The target is a bacterial TNase-like domain-containing protein: MVSKAKAFTFFIALTISSYASAASRTPIENWERKVIRVVDGDTLVLSPNEKVRLIGVDTPETKHPKKPVQCFGLEAKEFTGKMAAGKKIRLELDQANAATGHKDRYGRTLGYVYLEDGVFLNAEIIRQGYGHAYTRFPFRYLEEFRALQRQARAVGRGLWSGCLRRGYAS

The starting nanobody, numbered sequentially along its chain: EVQLVESGGGLVQPGGSLTLSCAASGSTSGINFMAWYRQAPGKKRELVAGIFRDGGTNYADSVKGRFTISRDNAKNSVYLQMNSLRAEDTAVYYCAVTNILESGKKHWGQGTLVTVSS

Structure prediction before any mutation:
């Protein structure tokens, strides 16, 4: 009811940890989560059965029921697979998505994915030219992902050279 | 432009303890992952422990329960408490940091030698 109730939340770590991890959790230790399937370049399934949509990344489609496989879609899926399939990962949420329970309209968890050695999968996909920066919605790294996309495009990485045809380059 | 300064290495008997410290300075914005690696003679450098800005940790199986990584984000510093040391922990220990948006590029310290010997 009142905003003052928020001021005491940080002192009830055990109880709030239990409830917060169910509703609006900040990831703390998610290294027990494994990638059990790569759906496409920007979508993973984590153990036991959680579908994750990578924040800030838009890879070419491979699984849309009404569209053909887009240029570089299979390459993006393969890249994400080589990086993450079968591996333990750390999942991090963004406060910008708290109001929707950290889910998109399809029930997928919106998250950042880190590998055990600290590699940031969301960023690496863009940096290597396997996806676009998806900046339609606010997120923590919006400007940084735009910069990564500009860098990949400037040197022709991945889709930025492999998909150059009249009408496809933008 | 990131400088890393390690300290705390030395000679210790089996079963002993040491604390390693590493302070990052210079271009420290964007550091998300701080870690300790080690390299024994004739072996490849391996991750020992890593810690993210929000406190999430990762440990090599060989050190779980004996080593504890921690960080102080205000000081851009990372620490490795090493307990119950064994001869096989003898190595040069390297501090490493990863800027989140330079994915795959690590910045390394010069290393600090830890010797576990009777």
């Amino acid at each position: 009811m009142v905003s003052k109730a928020k001021a005491f939340t940080f002192f009830i770590a055990l109880t709030i940890s239990s409830y917060a991890s169910a509703a609006s959790r900040t990831p703390i230790e998610n290294w027990e989560r494994k990638v059990i399937r790569v759906v496409d370049g920007d979508t993973l399934v984590l153990s036991p059965n959680e579908k994750v949509r990578l924040i800030g990344v838009d890879t070419p489609e491979t699984k849309h029921p009404k569209k053909p496989v887009q240029c570089f879609g299979l390459e993006a899926k393969e890249f994400t697979g080589k990086m993450a399939a079968g591996k333990k990962i750390r999942l991090e949420l963004d406060q910008a998505n708290a109001a929707t329970g950290h889910k998109d309209r399809y029930g997928r968890t919106l998250g950042y994915v880190y590998l055990e050695d600290g590699v940031f999968l969301n960023a690496e996909i863009i940096r290597q030219g396997y996806g676009h920066a998806y900046t339609r919605f606010p997120f923590r790294y919006l400007e940084e992902f735009r910069a990564l996309q500009r860098q990949a495009r400037a040197v022709g990485r991945g889709l930025w050279s492999g998909c150059l045809r009249r009408g496809y380059a933008s | 432009e990131v400088q890393l300064v390690e300290s705390g290495g030395g000679l210790v008997q089996p079963g002993g303890s040491l604390t390693l410290s590493c302070a990052a300075s210079g271009s420290t914005s964007g550091i998300n992952f701080m870690a300790w690696y080690r390299q024994a003679p004739g072996k490849k450098r391996e991750l020992v422990a890593g810690i993210f800005r929000d406190g999430g940790t990762n440990y090599a199986d060989s050190v779980k329960g004996r080593f504890t990584i921690s960080r102080d984000n205000a000081k851009n510093s990372v620490y490795l408490q090493m307990n119950s040391l064994r001869a096989e922990d003898t190595a040069v220990y390297y501090c490493a940091v990863t800027n989140i948006l330079e994915s795959g590029k690590k910045h390394w310290g010069q290393g600090t030698l830890v010797t576990v010997s009777s």

Each effect comes from comparing modelled interfaces, so structures and outcomes alike are computed rather than measured.

What happens when the binder changes F to I at position 33 in CDR1 and D to F at position 54 in CDR2? The variant ranks higher and becomes the parent sequence. F33 lay against target D117 and G118, whereas I33 only grazes target Y114. Position 54 trades a salt bridge with target R90 for packing on R140 and Y141, perhaps also relieving repulsion from target E92. The pose shifts, and binder R53 gains a salt bridge with target E144.

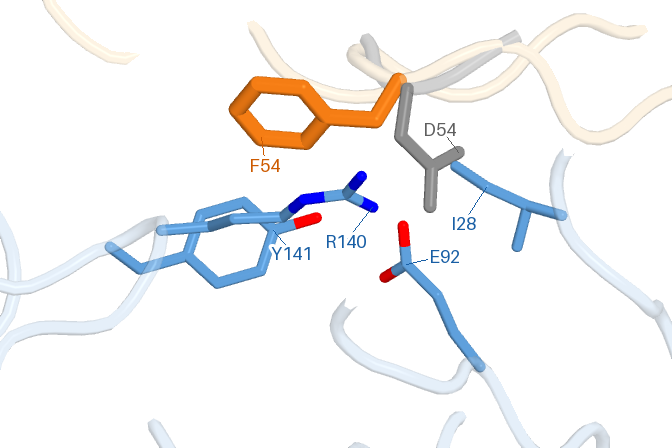
D to F at position 54, with the old binder laid onto the new pose, the old side chain gray, the new orange, and target E92, R140 and Y141 blue. Each close-up shows one of several predicted models, with close polar atoms joined by dashes; the discussion ignores those that don't recur across predictions.

How does T to H at position 57 in CDR2 fare alongside I to F at position 100 in CDR3? Computed binding goes down sharply. H57 rests on target P27 in place of a backbone hydrogen bond to R90. F100 keeps isoleucine's contacts with target F120, Y141 and E144 and adds A123, F145 and L148. The ring may crowd this site, though neither replacement is tested alone.

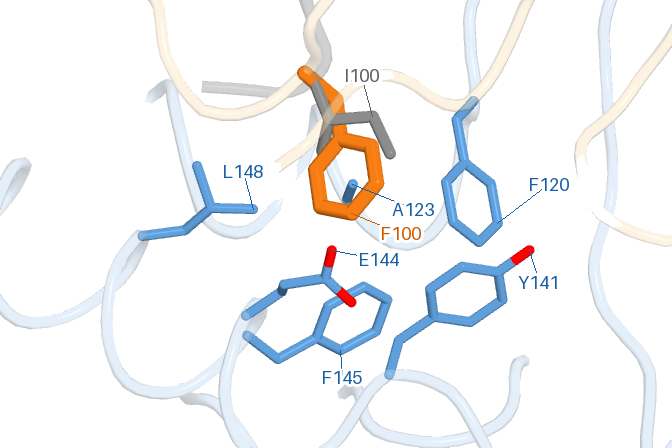
I to F at position 100, with target F120, Y141, F145 and L148.

What does F to E at position 52 in CDR2 do? It is predicted to be highly deleterious. Packing against target R90 and Y114 gives way to a salt bridge with R90. Lost nonpolar contact and repulsion from nearby target E92 probably outweigh that pairing.

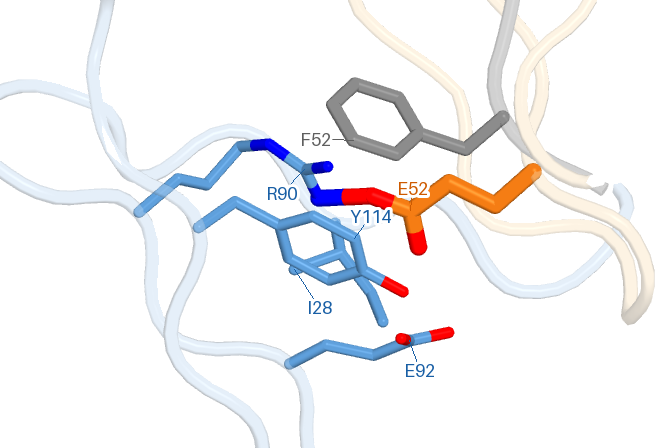
F to E at position 52, with target R90, E92 and Y114.

What follows from I to L at position 31 in CDR1 plus F to D at position 54? The variant ranks far lower. Binder I31 had no stable partner, while F54 lay against target R140 and Y141. Losing the ring is a plausible cause, but the variant cannot be placed reliably, so its contacts are unknown.

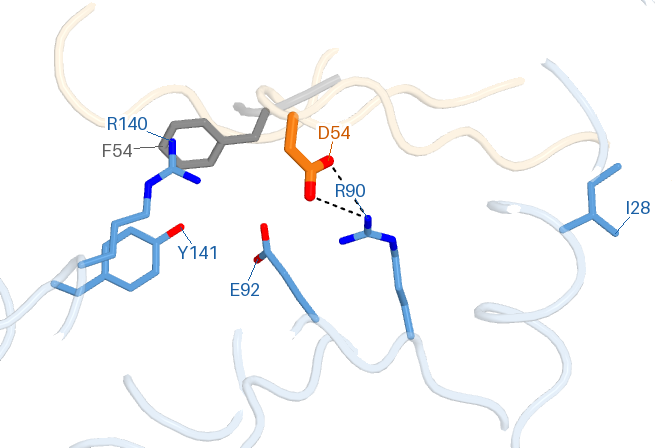
F to D at position 54, with target E92, R140 and Y141.

How do F to I at position 52 and N to Y at position 58 act together in CDR2? Computed binding goes up, making this the parent sequence. In a shifted pose, I52 keeps target Y114 and meets E92 instead of R90. Y58 packs against target R90, which asparagine only brushed. An aromatic face may suit arginine's flat, charged end.

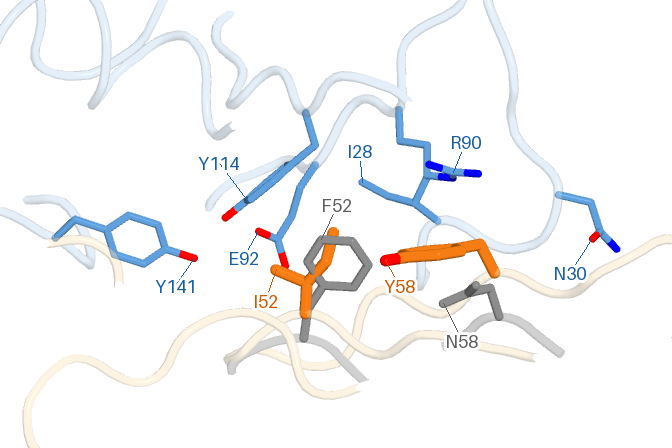
F to I at position 52 and N to Y at position 58, with target R90, E92 and Y114.

What about N to D at position 32 in CDR1 with Y to N at position 58? The pair is predicted to be severely damaging. D32 retains the hydrogen bond to target Y114, adds one to Y141 and packs against both, while N58 loses hold of target R90. Burying a charge between tyrosines may add to the cost of losing the binder's ring.

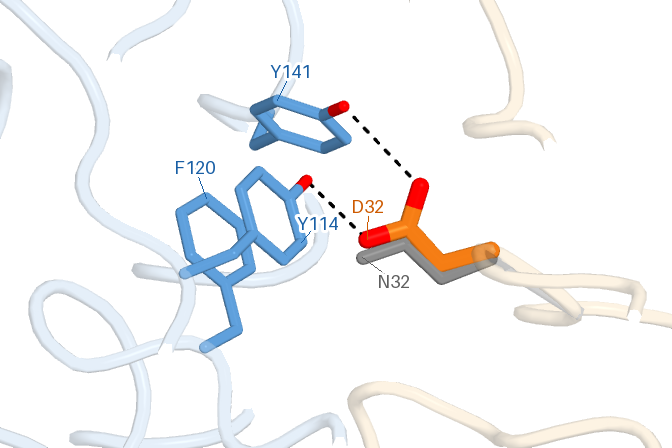
N to D at position 32, with target Y114 and Y141.

And Y to N at position 58 alone? This variant ranks lower. The pose moves, and packing on target R90 fades to glancing contact with W31 and R90. This supports a role for binder Y58 and suggests that D32 contributed to the previous, larger drop.

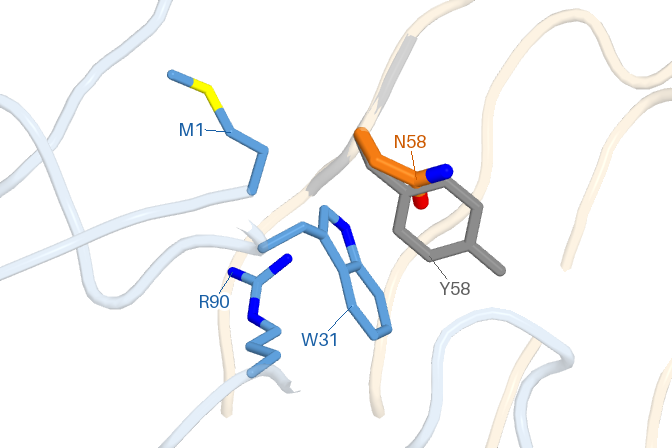
Y to N at position 58, with target W31 and R90 and the old binder laid onto the new pose.

What is the effect of T to R at position 57? It is predicted to be neutral, and the parent sequence stays. Threonine skims target I28, E29 and N30, and arginine skims only E29, so this side chain seems to contribute little.

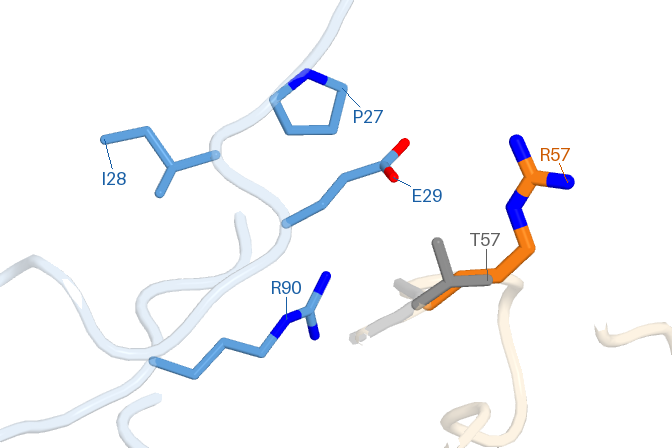
T to R at position 57, with target I28 and E29.

How does the binder respond to R to Q at position 53 in CDR2? Computed binding goes down steeply. Uncharged glutamine loses the salt bridge with target E144 and most contact with Y141. The pose shifts, and binder N32 loses its hydrogen bond to target Y114, suggesting that arginine anchors more than its own loop.

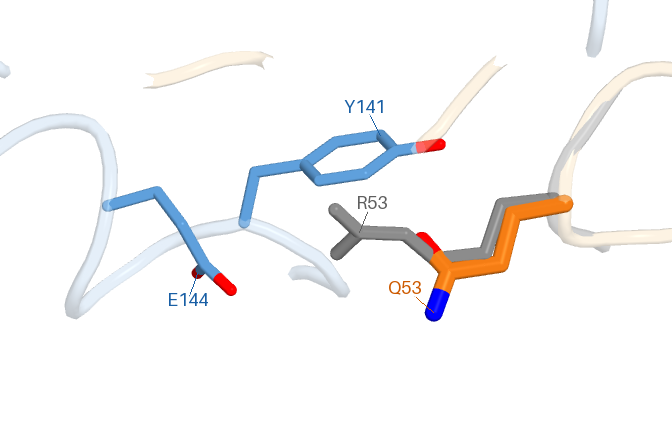
R to Q at position 53, with target Y141 and E144.

Where does T to V at position 57 with N to Q at position 99 in CDR3 rank? It is about level with the parent sequence, which is kept. V57 still grazes target I28 and E29, and Q99 gives up a faint contact with target R127. Both positions appear peripheral.

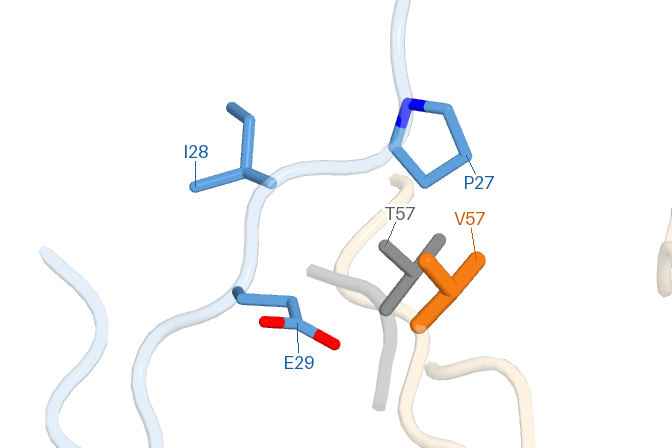
T to V at position 57, with target P27, I28 and E29.

What comes of N to V at position 32 with I to Q at position 100? They are predicted to impair binding greatly. Previously, N32 hydrogen-bonded to target Y114, and I100 sat against target F120, Y141 and E144. Swapping polar and nonpolar character could spoil both sites, but no dependable pose emerges to show how.

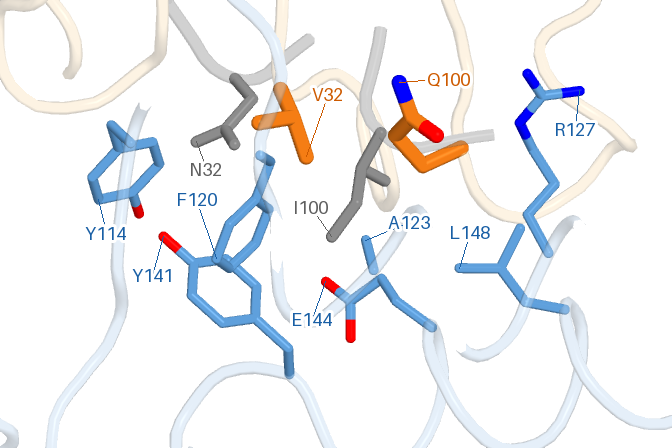
N to V at position 32 and I to Q at position 100, with target Y114, F120 and Y141.

How does I to M at position 33 compare? It ranks lower. In the parent sequence, I33 now packs against target Y114 and G118, whereas methionine keeps only G118. The branched side chain may fit better beside the tyrosine.

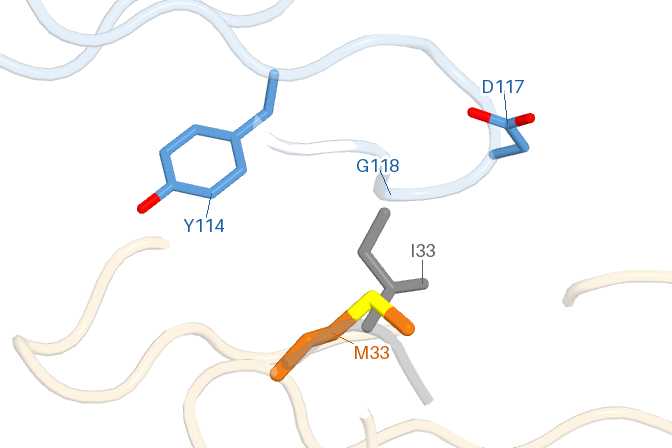
I to M at position 33, with target Y114 and G118.

What does R to H at position 53 bring? The replacement is predicted to be deleterious. Histidine packs against and hydrogen-bonds to target R140, but gives up Y141 and the E144 salt bridge. Binder F54, S103 and K106 also lose contacts. A shorter, mostly uncharged residue apparently cannot do arginine's job.

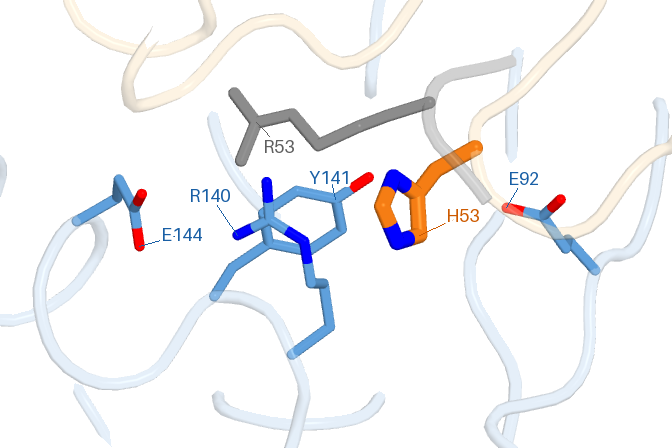
R to H at position 53, with target R140, Y141 and E144.

What happens with S to Y at position 103 in CDR3? Computed binding goes down. Tyrosine spreads over target V119, E124 and R127 but lacks serine's hydrogen bond to E124. A small, well-placed hydroxyl may matter more here than added surface.

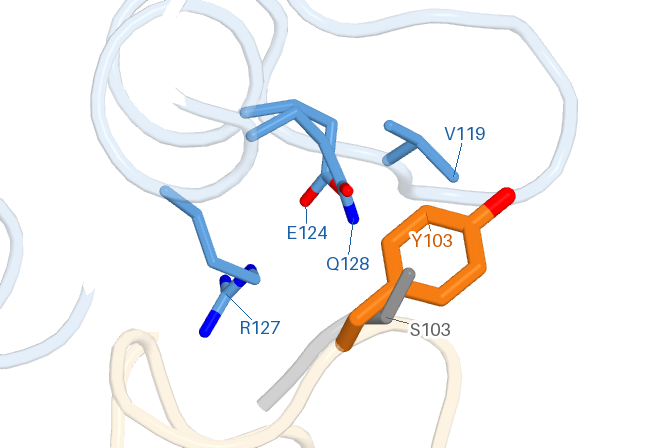
S to Y at position 103, with target V119, E124 and R127.

How does G to V at position 56 in CDR2 fare? It is predicted to be beneficial and joins the parent sequence. Glycine scarcely reached target I28 and E92, while valine, in a shifted pose, settles against W31 and E92. It probably fills space beside the tryptophan with nonpolar surface.

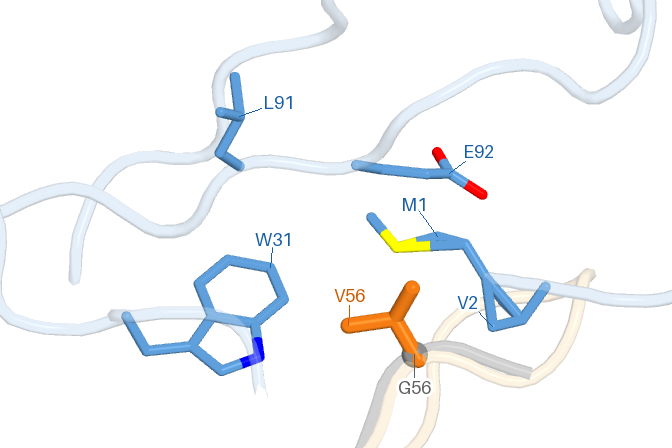
G to V at position 56, with target W31 and E92 and the old binder laid onto the new pose.

What results from G to Q at position 55 in CDR2 with S to M at position 103? The variant ranks much lower. Position 55 has no lasting target contact either way, and the pose moves. M103 leans on target R127 but loses serine's hydrogen bonds to E124 and R127. That loss, or reduced backbone freedom without glycine, could be responsible.

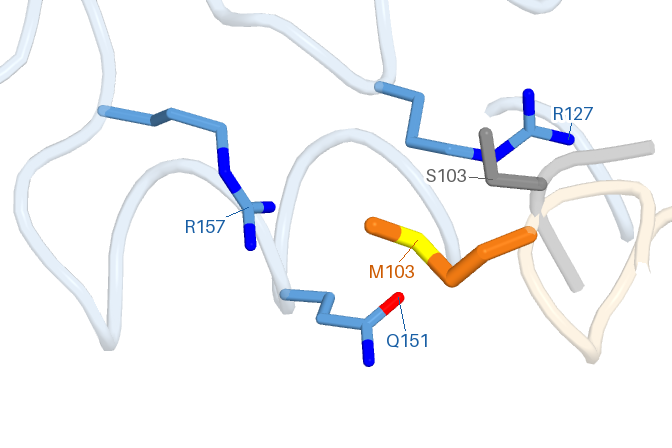
S to M at position 103, with target R127 and the old binder laid onto the new pose.

What about I to V at position 33 with Y to I at position 58? Together they are predicted to be very damaging. V33 keeps target Y114 but loses G118, while I58 still meets target R90. The pose shifts, and binder S103 loses its hydrogen bond to target E124. Both smaller side chains may fit less snugly, but their effects cannot be separated.

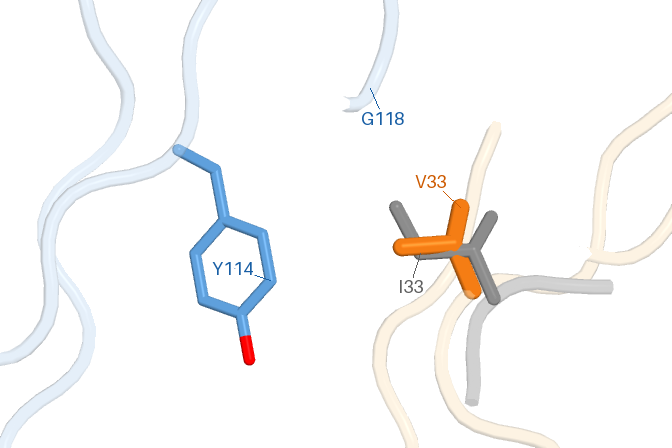
I to V at position 33, with target Y114 and G118.

What does Y to E at position 58 do? Computed binding goes far down. Glutamate keeps the packing on target R90 and adds a salt bridge, but the pose changes and binder V56 leaves target E92. Charge pairing seems a poor substitute for the ring.

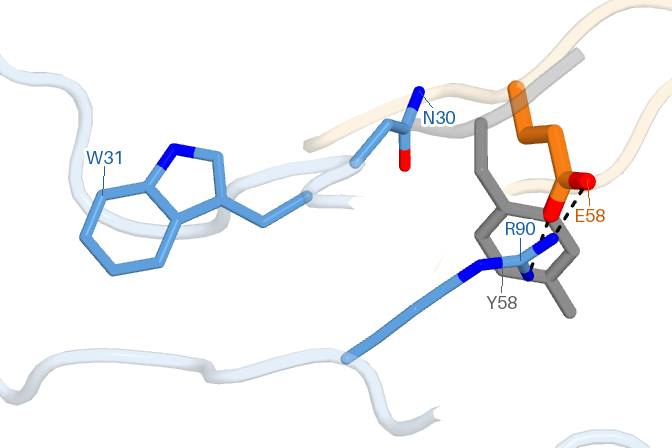
Y to E at position 58, with target W31 and R90.

The best design overall carries I33, I52, F54, V56 and Y58, ranks far higher than the start and has a confidently predicted interface: EVQLVESGGGLVQPGGSLTLSCAASGSTSGINIMAWYRQAPGKKRELVAGIIRFGVTYYADSVKGRFTISRDNAKNSVYLQMNSLRAEDTAVYYCAVTNILESGKKHWGQGTLVTVSS

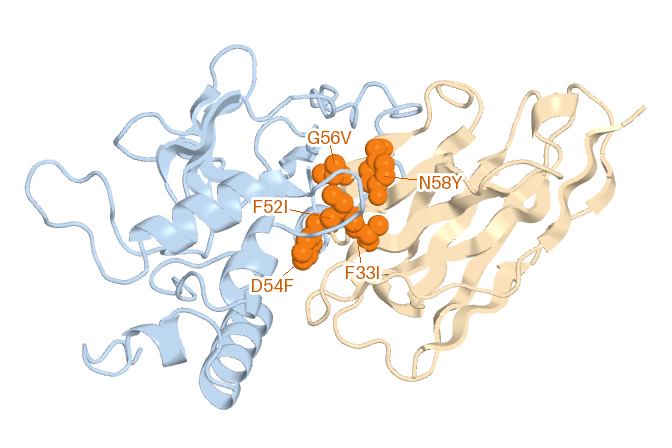
The final complex, with the target pale blue, the binder pale orange and side chains that differ from the start as orange spheres.

Against this target, the predictions favor aromatic and branched nonpolar side chains. Binder F54 lies against target R140 and Y141, and binder Y58 against target R90. Binder I33 and I52 meet target Y114, V56 meets target W31 and E92, and I100 and L101 cover the target's F120, Y141 and L148 patch. They also favor a few specific polar contacts: binder R53 with target E144, a small S103 with target E124 and R127, and probably an uncharged N32 with target Y114. Binder position 57 tolerates arginine or valine.

The predictions argue against acidic residues at binder positions 52 and 58, and probably 54, even where a salt bridge to target R90 forms. They also disfavor methionine at 33, glutamine or histidine at 53, bulky residues at 103 and, less certainly, aromatic or polar replacements at 100.